# Fitting a minibinder to a halobacterial UspA-like protein

A strand edge offers backbone hydrogen-bond partners that almost any sequence could satisfy. On this UspA-like universal stress protein from Halobacteria, the chemical problem is to pair with such an edge while also suiting the charged, polar and greasy side chains around it.

Target: MSTAPTHVVVPLDGSPLASEALVHALDTYDCRVSVLNVVTPLGDSMSEGGILEPDETRLEDARERTESMIETAKRRVSDPDRRVEPVVETGDPAETIIDYVEKHGVDHVVMGGHGGDRSELARRLLGTVATAVVSEAPATVTVVR

Starting 75-residue binder: RERRYLIVLERLPLEEGERPLYPGARPYAIIIFEFEDEDDEGRLPGVLEEIEEEDVQVASYAEAYRIALERIRAR

A model of the two together, with the target as the first chain:
């Protein structure tokens, strides 16, 4: 009963398999693919004015890393000319991913998971961010691990 | 209405002495949960229920995913 997705997002949530998730998304879907890098407010402990926003250097670095990951993933897929949108947002990773899914009509999220024993339930092997996204985002979630 | 799923695709090593079914094949575990995303009043998060668990030998996550979709569609 599933329809083909029209917008797939691949979050960079610190998961060790995030690049595998992007490769899977690009090899599996022909639709719009966005890579979402969520920059946390590192300044919580370093902010002098109580402002929780990352500075512009951290945001630019995050964008460059995102574009680099996209370029690397494109070398591993069957169509390396795929357009992939780098997106950088600030905030809590899980909340930001969930909000992005809602605001942009994302219908599928592809995430990297943590490795584990085959006998374990998938939920026990999900990271903290993936667990929250699965529970709350209005989209189908695929976890590769 | 809208059905949400969690699809877990895990690439597994070949067991000791196990040969690939064909060149490039690896065992993949496919685990599918169905997520009910609202009650009658839309106030409660859905319940995540496992609806499929299956091991397959295929060459990629994309092939494992296609099998997962077939299982969802058959429901």
């Amino acid at each position: 009963m599933s329809t083909a997705p029209t917008h797939v997002v691949v979050p960079l949530d610190g998961s060790p398999l995030a690049s595998e998730a992007l490769v899977h998304a690009l090899d599996t879907y022909d639709c719009r693919v966005s890579v979402l890098n969520v920059v946390t407010p590192l300044g919580d402990s370093m902010s002098e004015g109580g402002i929780l926003e990352p500075d512009e250097t951290r945001l630019e670095d995050a964008r460059e890393r995102t574009e680099s990951m996209i370029e690397t993933a494109k070398r591993r897929v069957s169509d390396p000319d795929r357009r992939v949108e780098p997106v950088v947002e600030t905030g809590d990773p899980a909340e930001t991913i969930i909000d992005y899914v809602e605001k942009h009509g994302v219908d599928h999220v592809v995430m990297g998971g943590h490795g584990g024993d085959r006998s374990e339930l998938a939920r026990r092997l999900l990271g903290t961010v993936a667990t929250a996204v699965v529970s709350e985002a209005p989209a189908t979630v695929t976890v590769v691990r | 209405r809208e059905r949400r799923y969690l699809i877990v695709l895990e690439r597994l090593p070949l067991e000791e002495g196990e040969r690939p079914l064909y060149p490039g094949a690896r065992p993949y575990a496919i685990i599918i949960f169905e997520f009910e995303d609202e009650d009658d009043e839309g106030r409660l998060p859905g319940v995540l229920e496992e609806i499929e668990e299956e091991d397959v030998q295929v060459a990629s996550y994309a092939e494992a995913y296609r099998i997962a979709l077939e299982r969802i569609r058959a429901r």

All structures and effects here are predictions, and none comes from a measurement. Each step modifies the best design so far and is judged against it. Residues belong to the binder unless marked as the target's.

## Step 1: Arg4→Leu

Problem: Arg4, on the first strand, hydrogen-bonds to the backbone of target Ala137 and lies against target Pro138 and Ala139. How does leucine compare?

Solution: It is predicted to improve binding and is kept. Leucine retains only the packing, suggesting that nonpolar contact can suffice here.

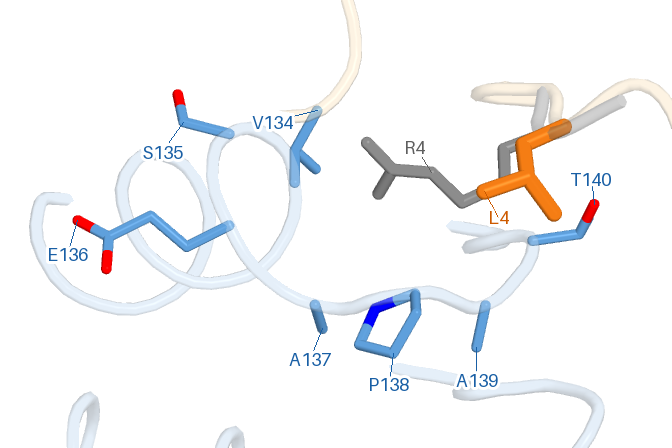
Arg4→Leu near target Ala137, Pro138 and Ala139, with the old side chain gray, the new one orange and the target blue. In every panel, a dashed line is a polar contact in that particular model; the text follows the consensus of the predictions, so the two can differ.

## Step 2: Glu10→Asp

Problem: Glu10, on the same strand, currently just rests against target Arg145. What does a shorter acid do?

Solution: It brings a predicted gain and is carried forward. Asp10 forms a salt bridge with that arginine, perhaps because its carboxylate is better placed. Tyr61 now packs there too.

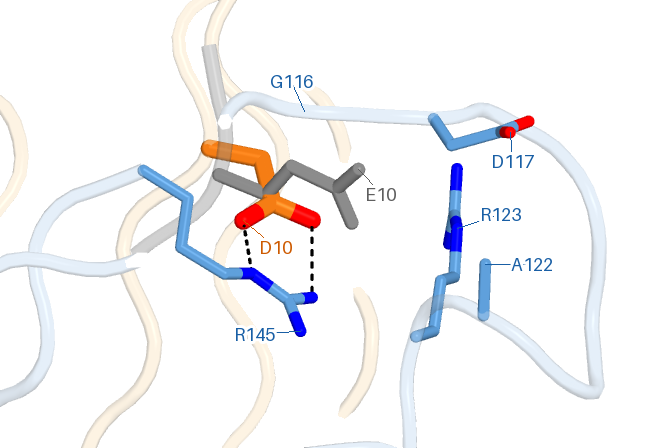
Glu10→Asp near target Arg123 and Arg145.

## Step 3: Tyr61→Arg

Problem: Helix residue Tyr61 packs against target His24, Val144 and Arg145, hydrogen-bonding to the last one's backbone. How does arginine fare?

Solution: It is predicted to impair binding severely and is dropped. Only the packing on target Arg145 disappears, but replacing a broad ring with a positive charge beside another arginine is probably costly.

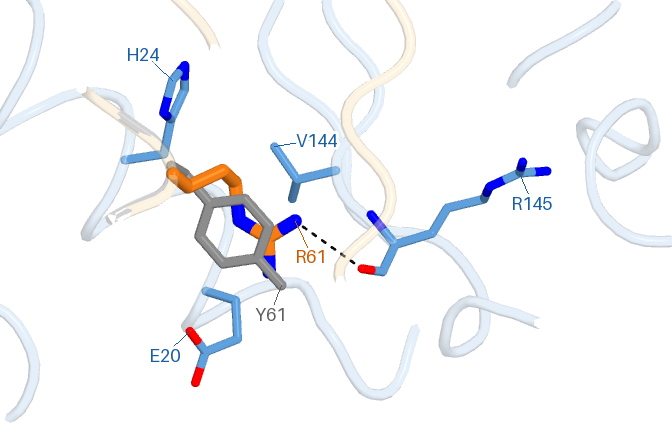
Tyr61→Arg near target His24, Val144 and Arg145.

## Step 4: Asp10→Glu, Glu53→Ser, Asp55→Glu, Tyr65→Trp

Problem: Asp10 pairs with target Arg145. On the third strand, Glu53 pairs with target Arg123 and Asp55 grazes target Arg118 and Arg123. Helix residue Tyr65 contacts target His24, Thr28, Tyr29 and His108. What follows from changing all four?

Solution: The predicted loss is large, and the set is discarded. No reliable binding arrangement emerges, so neither new contacts nor a culprit can be identified.

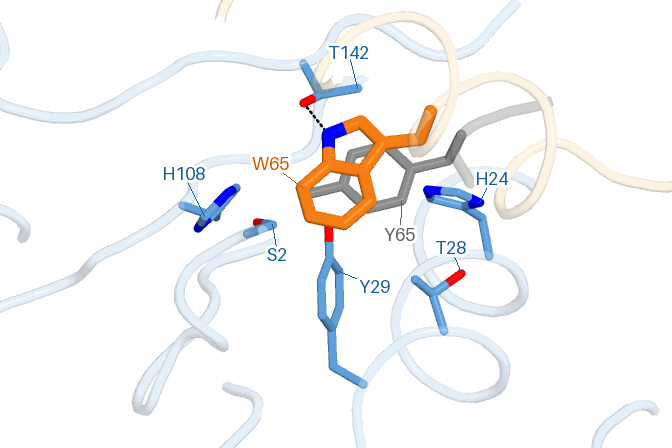
Tyr65→Trp near target His24, Thr28, Tyr29 and His108.

## Step 5: Arg66→His

Problem: Arg66, in the helix, has no lasting target contact. Does histidine change anything?

Solution: Predicted binding is essentially unchanged, so arginine stays. Histidine finds no partner either, which likely explains the tolerance.

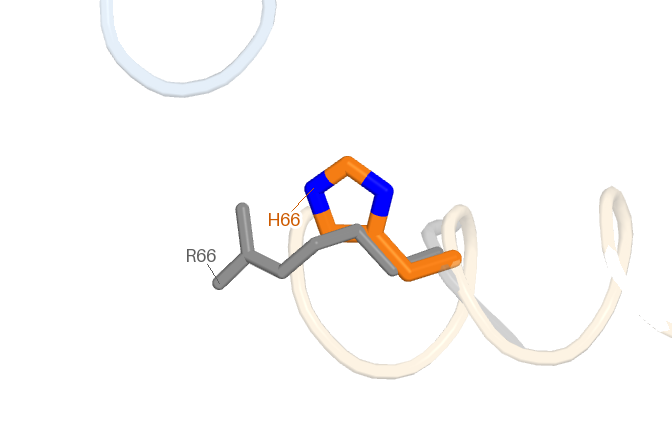
Arg66→His, with no target residue close enough to draw.

## Step 6: Tyr5→Leu

Problem: Tyr5, on the first strand, hydrogen-bonds through its backbone to target Thr140 and Val141. What happens with leucine?

Solution: The variant is predicted to bind more weakly and is rejected. Those bonds survive, but Leu12 slips off target Arg118 and Tyr61 stops packing on target Arg145, while Phe35 reaches target Ser135. The ring may help seat the binder.

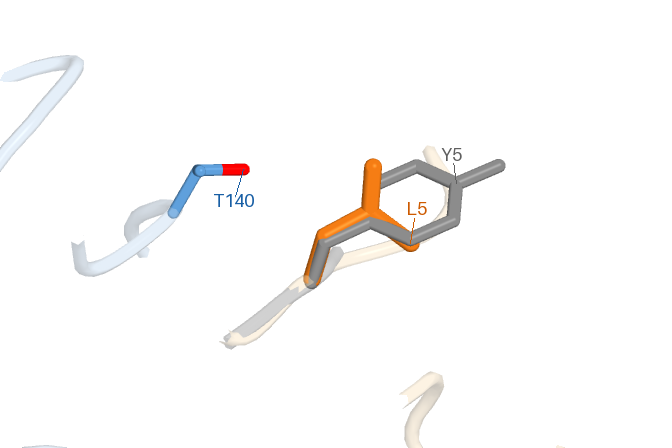
Tyr5→Leu beside target Thr140.

## Step 7: Pro45→His

Problem: Loop residue Pro45 brushes target Ser135. What does histidine do here?

Solution: It is predicted to diminish binding, so proline remains. His45 makes no persistent contact, and Ile31 leaves target Arg123. Proline's rigidity may be supporting the loop.

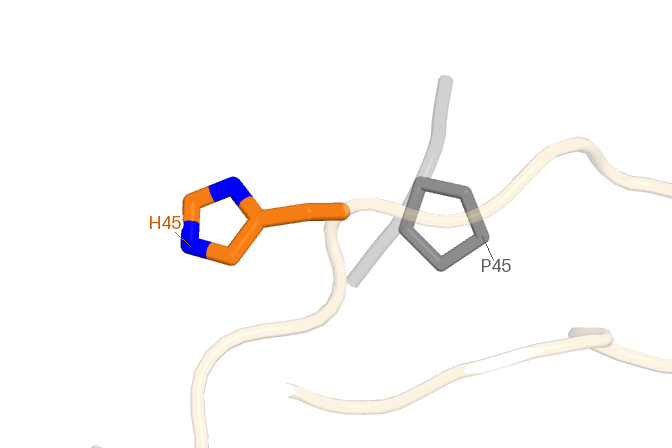
Pro45→His, with no target residue within drawing range.

## Step 8: Leu4→Arg, Ile31→Thr, Gly42→Arg, Ala62→Ser

Problem: Leu4 rests on target Pro138 and Ala139, and second-strand Ile31 on target Arg123. Loop residue Gly42 has no partner, while helix residue Ala62 skims target His24, Asp27 and Thr28. What is the combined effect?

Solution: Together they are predicted to boost binding, and all are kept. Ser62 hydrogen-bonds to those polar neighbors, and Arg4 regains the backbone of target Ala137. Thr31 hardly touches the target, Arg42 stays free, and salt bridges to target Arg123 and Arg124 vanish. The new hydrogen bonds may outweigh those losses, but no substitution can be credited alone.

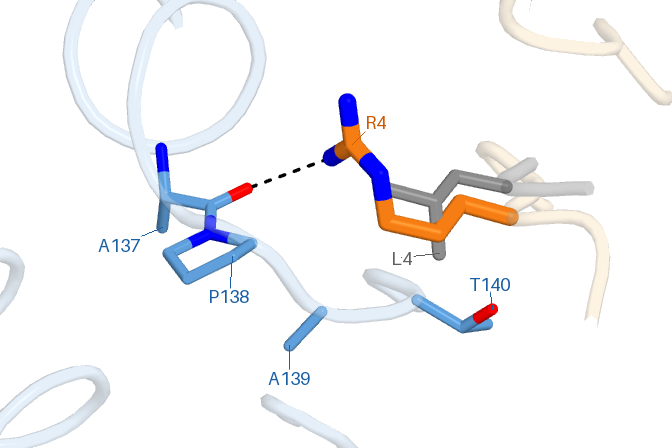
Leu4→Arg near target Ala137, Pro138 and Ala139.

## Step 9: Glu15→Lys, Phe35→Ile, Leu44→Pro, Ser62→Ala

Problem: In loops, Glu15 pairs with target Arg118 and Leu44 grazes target Ser135. Second-strand Phe35 packs on target Val134, and Ser62 bonds to target His24, Asp27 and Thr28. How does this set fare?

Solution: Predicted binding holds level, and the set is not adopted. Ile35 keeps the packing and Arg4 adds a backbone partner, target Ala139. Yet Lys15 and Pro44 lose contact, Glu18 releases target Arg118, and Ala62 lacks serine's bonds. The contacts leave the tie unexplained.

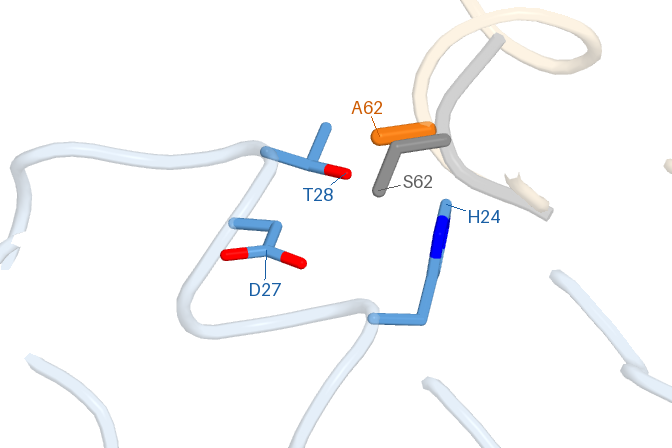
Ser62→Ala near target His24, Asp27 and Thr28.

## Step 10: Arg4→Tyr

Problem: Arg4 again bonds to target Ala137 and lies along target Pro138 and Ala139. What about an aromatic ring?

Solution: No real change is predicted, and arginine is retained. Tyrosine keeps the packing without the hydrogen bond. As with leucine, covering this loop seems sufficient.

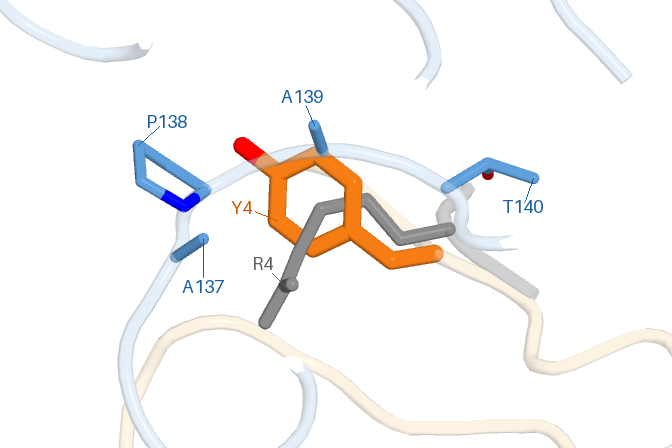
Arg4→Tyr near target Ala137, Pro138 and Ala139.

## Step 11: Leu12→Glu

Problem: Leu12, just past the first strand, packs against target Gly116, Asp117 and Arg118. How does an acid compare?

Solution: It is predicted to impair binding and is dropped. Glu12 disengages, and Pro13 and Glu15 lose target Arg118. Leucine probably holds these loops together, whereas glutamate may be repelled by target Asp117.

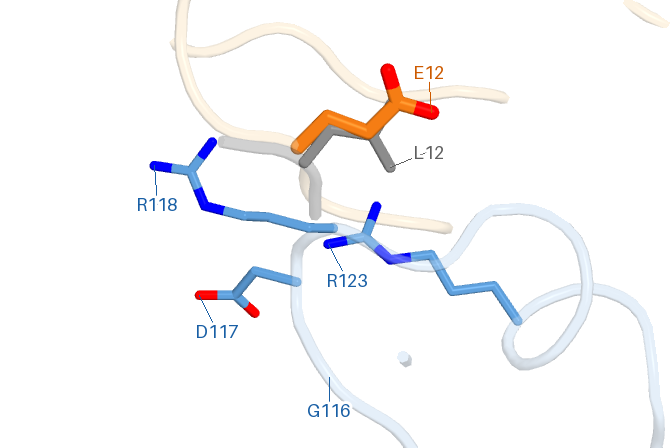
Leu12→Glu near target Gly116, Asp117 and Arg118.

## Step 12: Phe35→Val

Problem: Phe35 sits against target Val134. What does a smaller hydrophobic residue do?

Solution: This design is predicted to bind more tightly and becomes the best design so far. Val35 only grazes target Val134, but Leu48 now packs there, and Arg4 adds hydrogen bonds to the backbone of target Val134 and Ser135. Less bulk may let these neighbors approach.

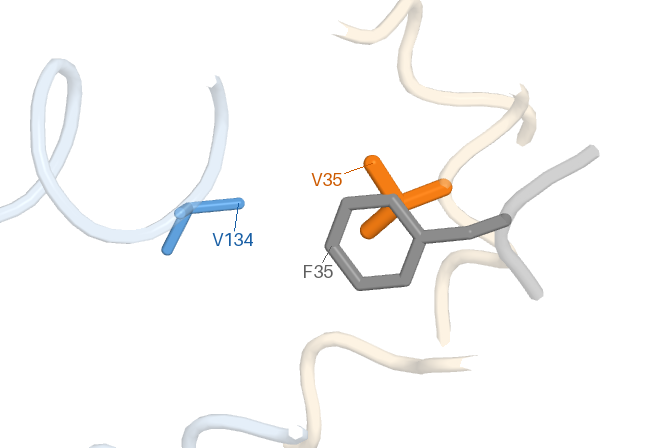
Phe35→Val beside target Val134.

## Step 13: Pro13→Trp

Problem: Loop residue Pro13 hydrogen-bonds through its backbone to target Arg118. What changes with tryptophan?

Solution: The prediction scarcely moves, so proline stays. The bond persists, presumably because it needs no particular side chain. Asp10 gains a salt bridge to target Arg123, while Ser62 loses its bond to target Asp27.

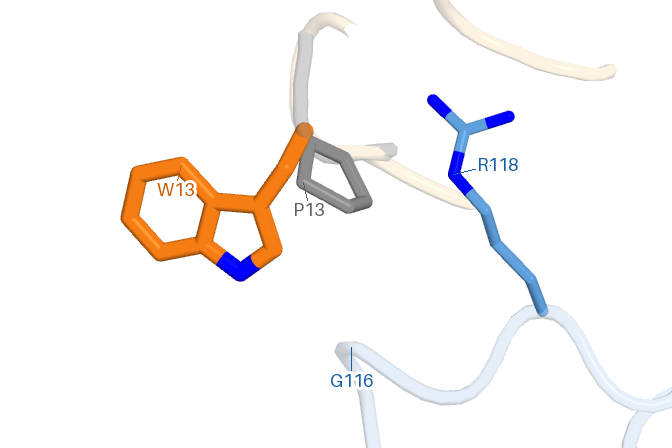
Pro13→Trp near target Gly116 and Arg118.

## Step 14: Val8→Ile

Problem: Val8, on the first strand, lightly touches target Val143 and Arg145. Does an extra carbon matter?

Solution: Binding is predicted to stay similar, and valine is retained. Isoleucine also reaches target Arg123 and Leu126, but apparently too lightly to help.

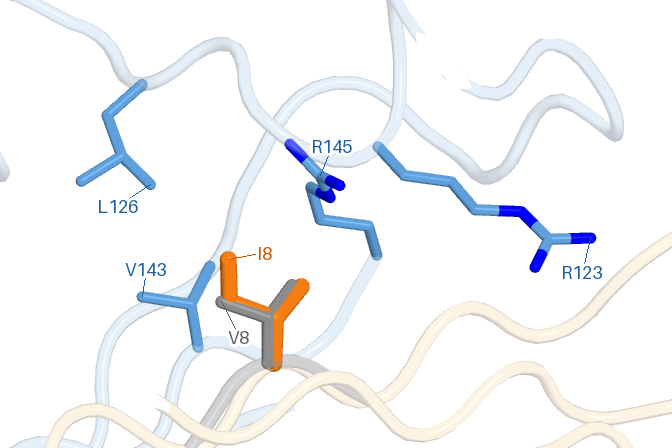
Val8→Ile near target Arg123, Leu126, Val143 and Arg145.

## Step 15: Glu50→Leu

Problem: Glu50, on the third strand, currently has no stable partner. What does removing its charge do?

Solution: The substitution is predicted to be neutral and is not kept. Leucine also stays clear of the target, so it probably has nothing to bury against.

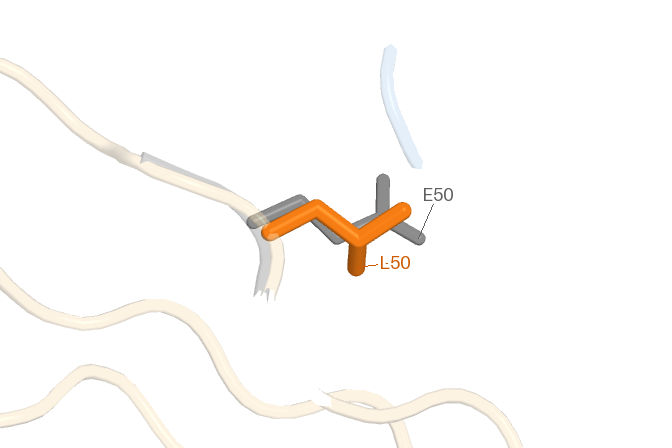
Glu50→Leu, with no target residue near enough to show.

## Step 16: Gly46→Ala

Problem: Loop residue Gly46 shares a backbone hydrogen bond with target Ser135. What does a methyl group change?

Solution: Predicted binding is comparable, and glycine stays. Alanine trades the bond for packing on the same serine, seemingly an even exchange.

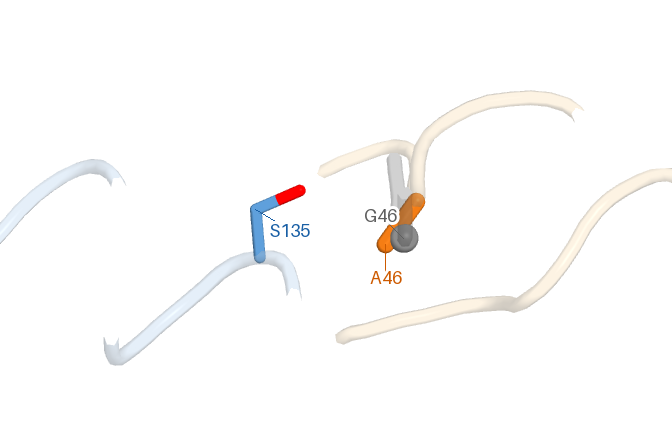
Gly46→Ala beside target Ser135.

## Step 17: Glu2→Arg, Leu9→Val, Leu12→Tyr, Glu15→Asp

Problem: Glu2 brushes the target's N-terminus. First-strand Leu9 packs on target Thr142 and pairs with the backbone of target Val143 and Arg145. Leu12 and Glu15 both engage target Arg118. How do these substitutions fare together?

Solution: They are predicted to diminish binding sharply and are discarded. Val9 keeps its backbone bonds but loses its packing, and the other three make no lasting contact. Strand pairing alone appears insufficient, though the blame cannot be divided.

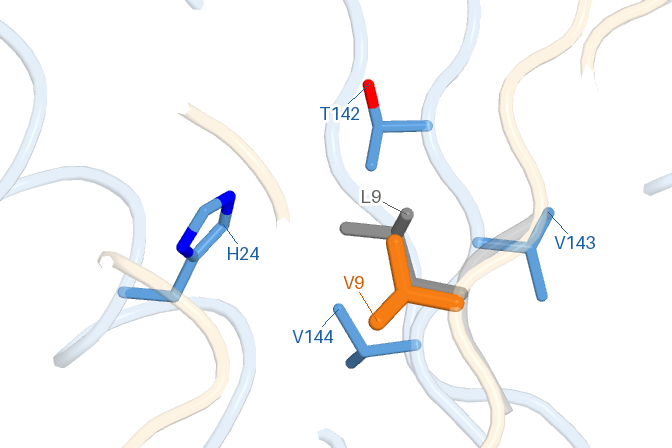
Leu9→Val near target Thr142, Val143 and Val144.

## Step 18: Asp10→Glu, Val35→Pro, Ser62→Ala, Leu69→Arg

Problem: Asp10 pairs with target Arg145, Val35 grazes target Val134, and Ser62 bonds to target Asp27 and Thr28. Helix residue Leu69 has no partner. What is the net result?

Solution: It is a predicted loss, and none is kept. Glu10 preserves the salt bridge and Arg69 bonds to target Ser2, but Ala62 gives up serine's hydrogen bonds. Pro35, still in light contact, may disturb its strand. No cause is isolated.

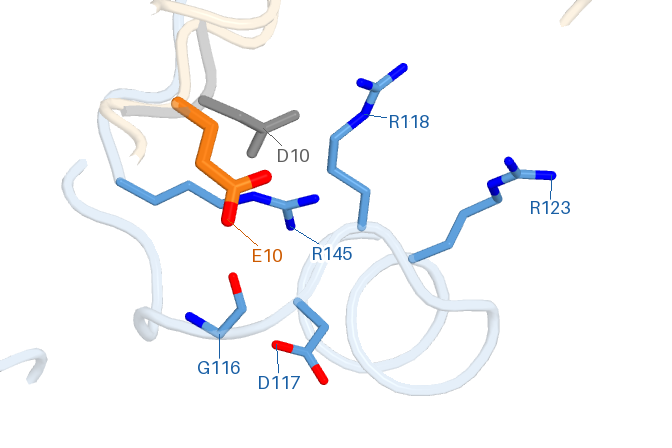
Asp10→Glu near target Arg118, Arg123 and Arg145.

## Step 19: Glu2→Lys, Tyr5→Asp, Arg11→Asn, Glu18→Met

Problem: Glu2 skims the target's N-terminus. The backbone of Tyr5 bonds to target Thr140 and Val141, and that of Arg11 to target Arg145. Loop residue Glu18 pairs with target Arg118. What does this combination do?

Solution: It is predicted to bind far more weakly and is rejected. The binder shifts: Asp5 loses target Thr140 and Met18 has no partner, although Asn11 keeps its backbone bond and Lys2 grazes target Asp107. Aspartate and asparagine suit strands poorly, which may contribute.

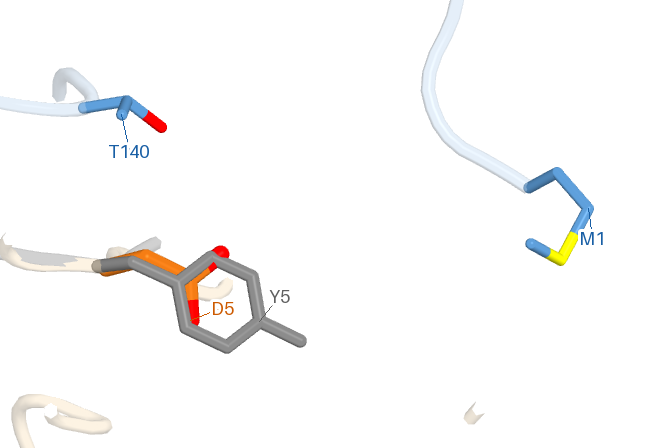
Tyr5→Asp near target Met1 and Thr140.

## What this target wants

The best design overall comes from step 12. It carries Glu10→Asp, Ile31→Thr, Phe35→Val, Gly42→Arg and Ala62→Ser, and is predicted to bind far more tightly than the starting design.

Final binder: RERRYLIVLDRLPLEEGERPLYPGARPYAITIFEVEDEDDERRLPGVLEEIEEEDVQVASYSEAYRIALERIRAR

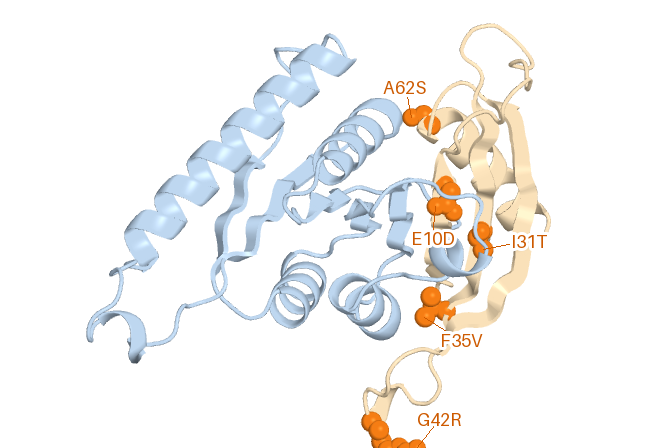
The final complex, with the target pale blue, the binder pale orange and side chains that differ from the start as orange spheres.

The predictions favor a strand, binder residues 5 to 11, paired with target Thr140 through Arg145. Hydrophobic Leu6, Ile7 and Leu9 pack along it, tyrosine beats leucine at position 5, and Asp10 meets target Arg145. Position 4 accepts arginine, leucine or tyrosine.

Around that strand, they favor Leu12 against the target's Gly116 to Arg118 loop, and valine over phenylalanine at position 35, with Leu48 on target Val134. In the helix, Tyr61 and Tyr65 cover target His24, and Ser62 bonds to target Asp27 and Thr28. Acids at 15, 18, 53 and 55 pair with target Arg118 and Arg123, though neither they nor Ser62 are shown to be essential.

The predictions argue against glutamate at 12, histidine at 45 and, most strongly among single substitutions, arginine in place of Tyr61.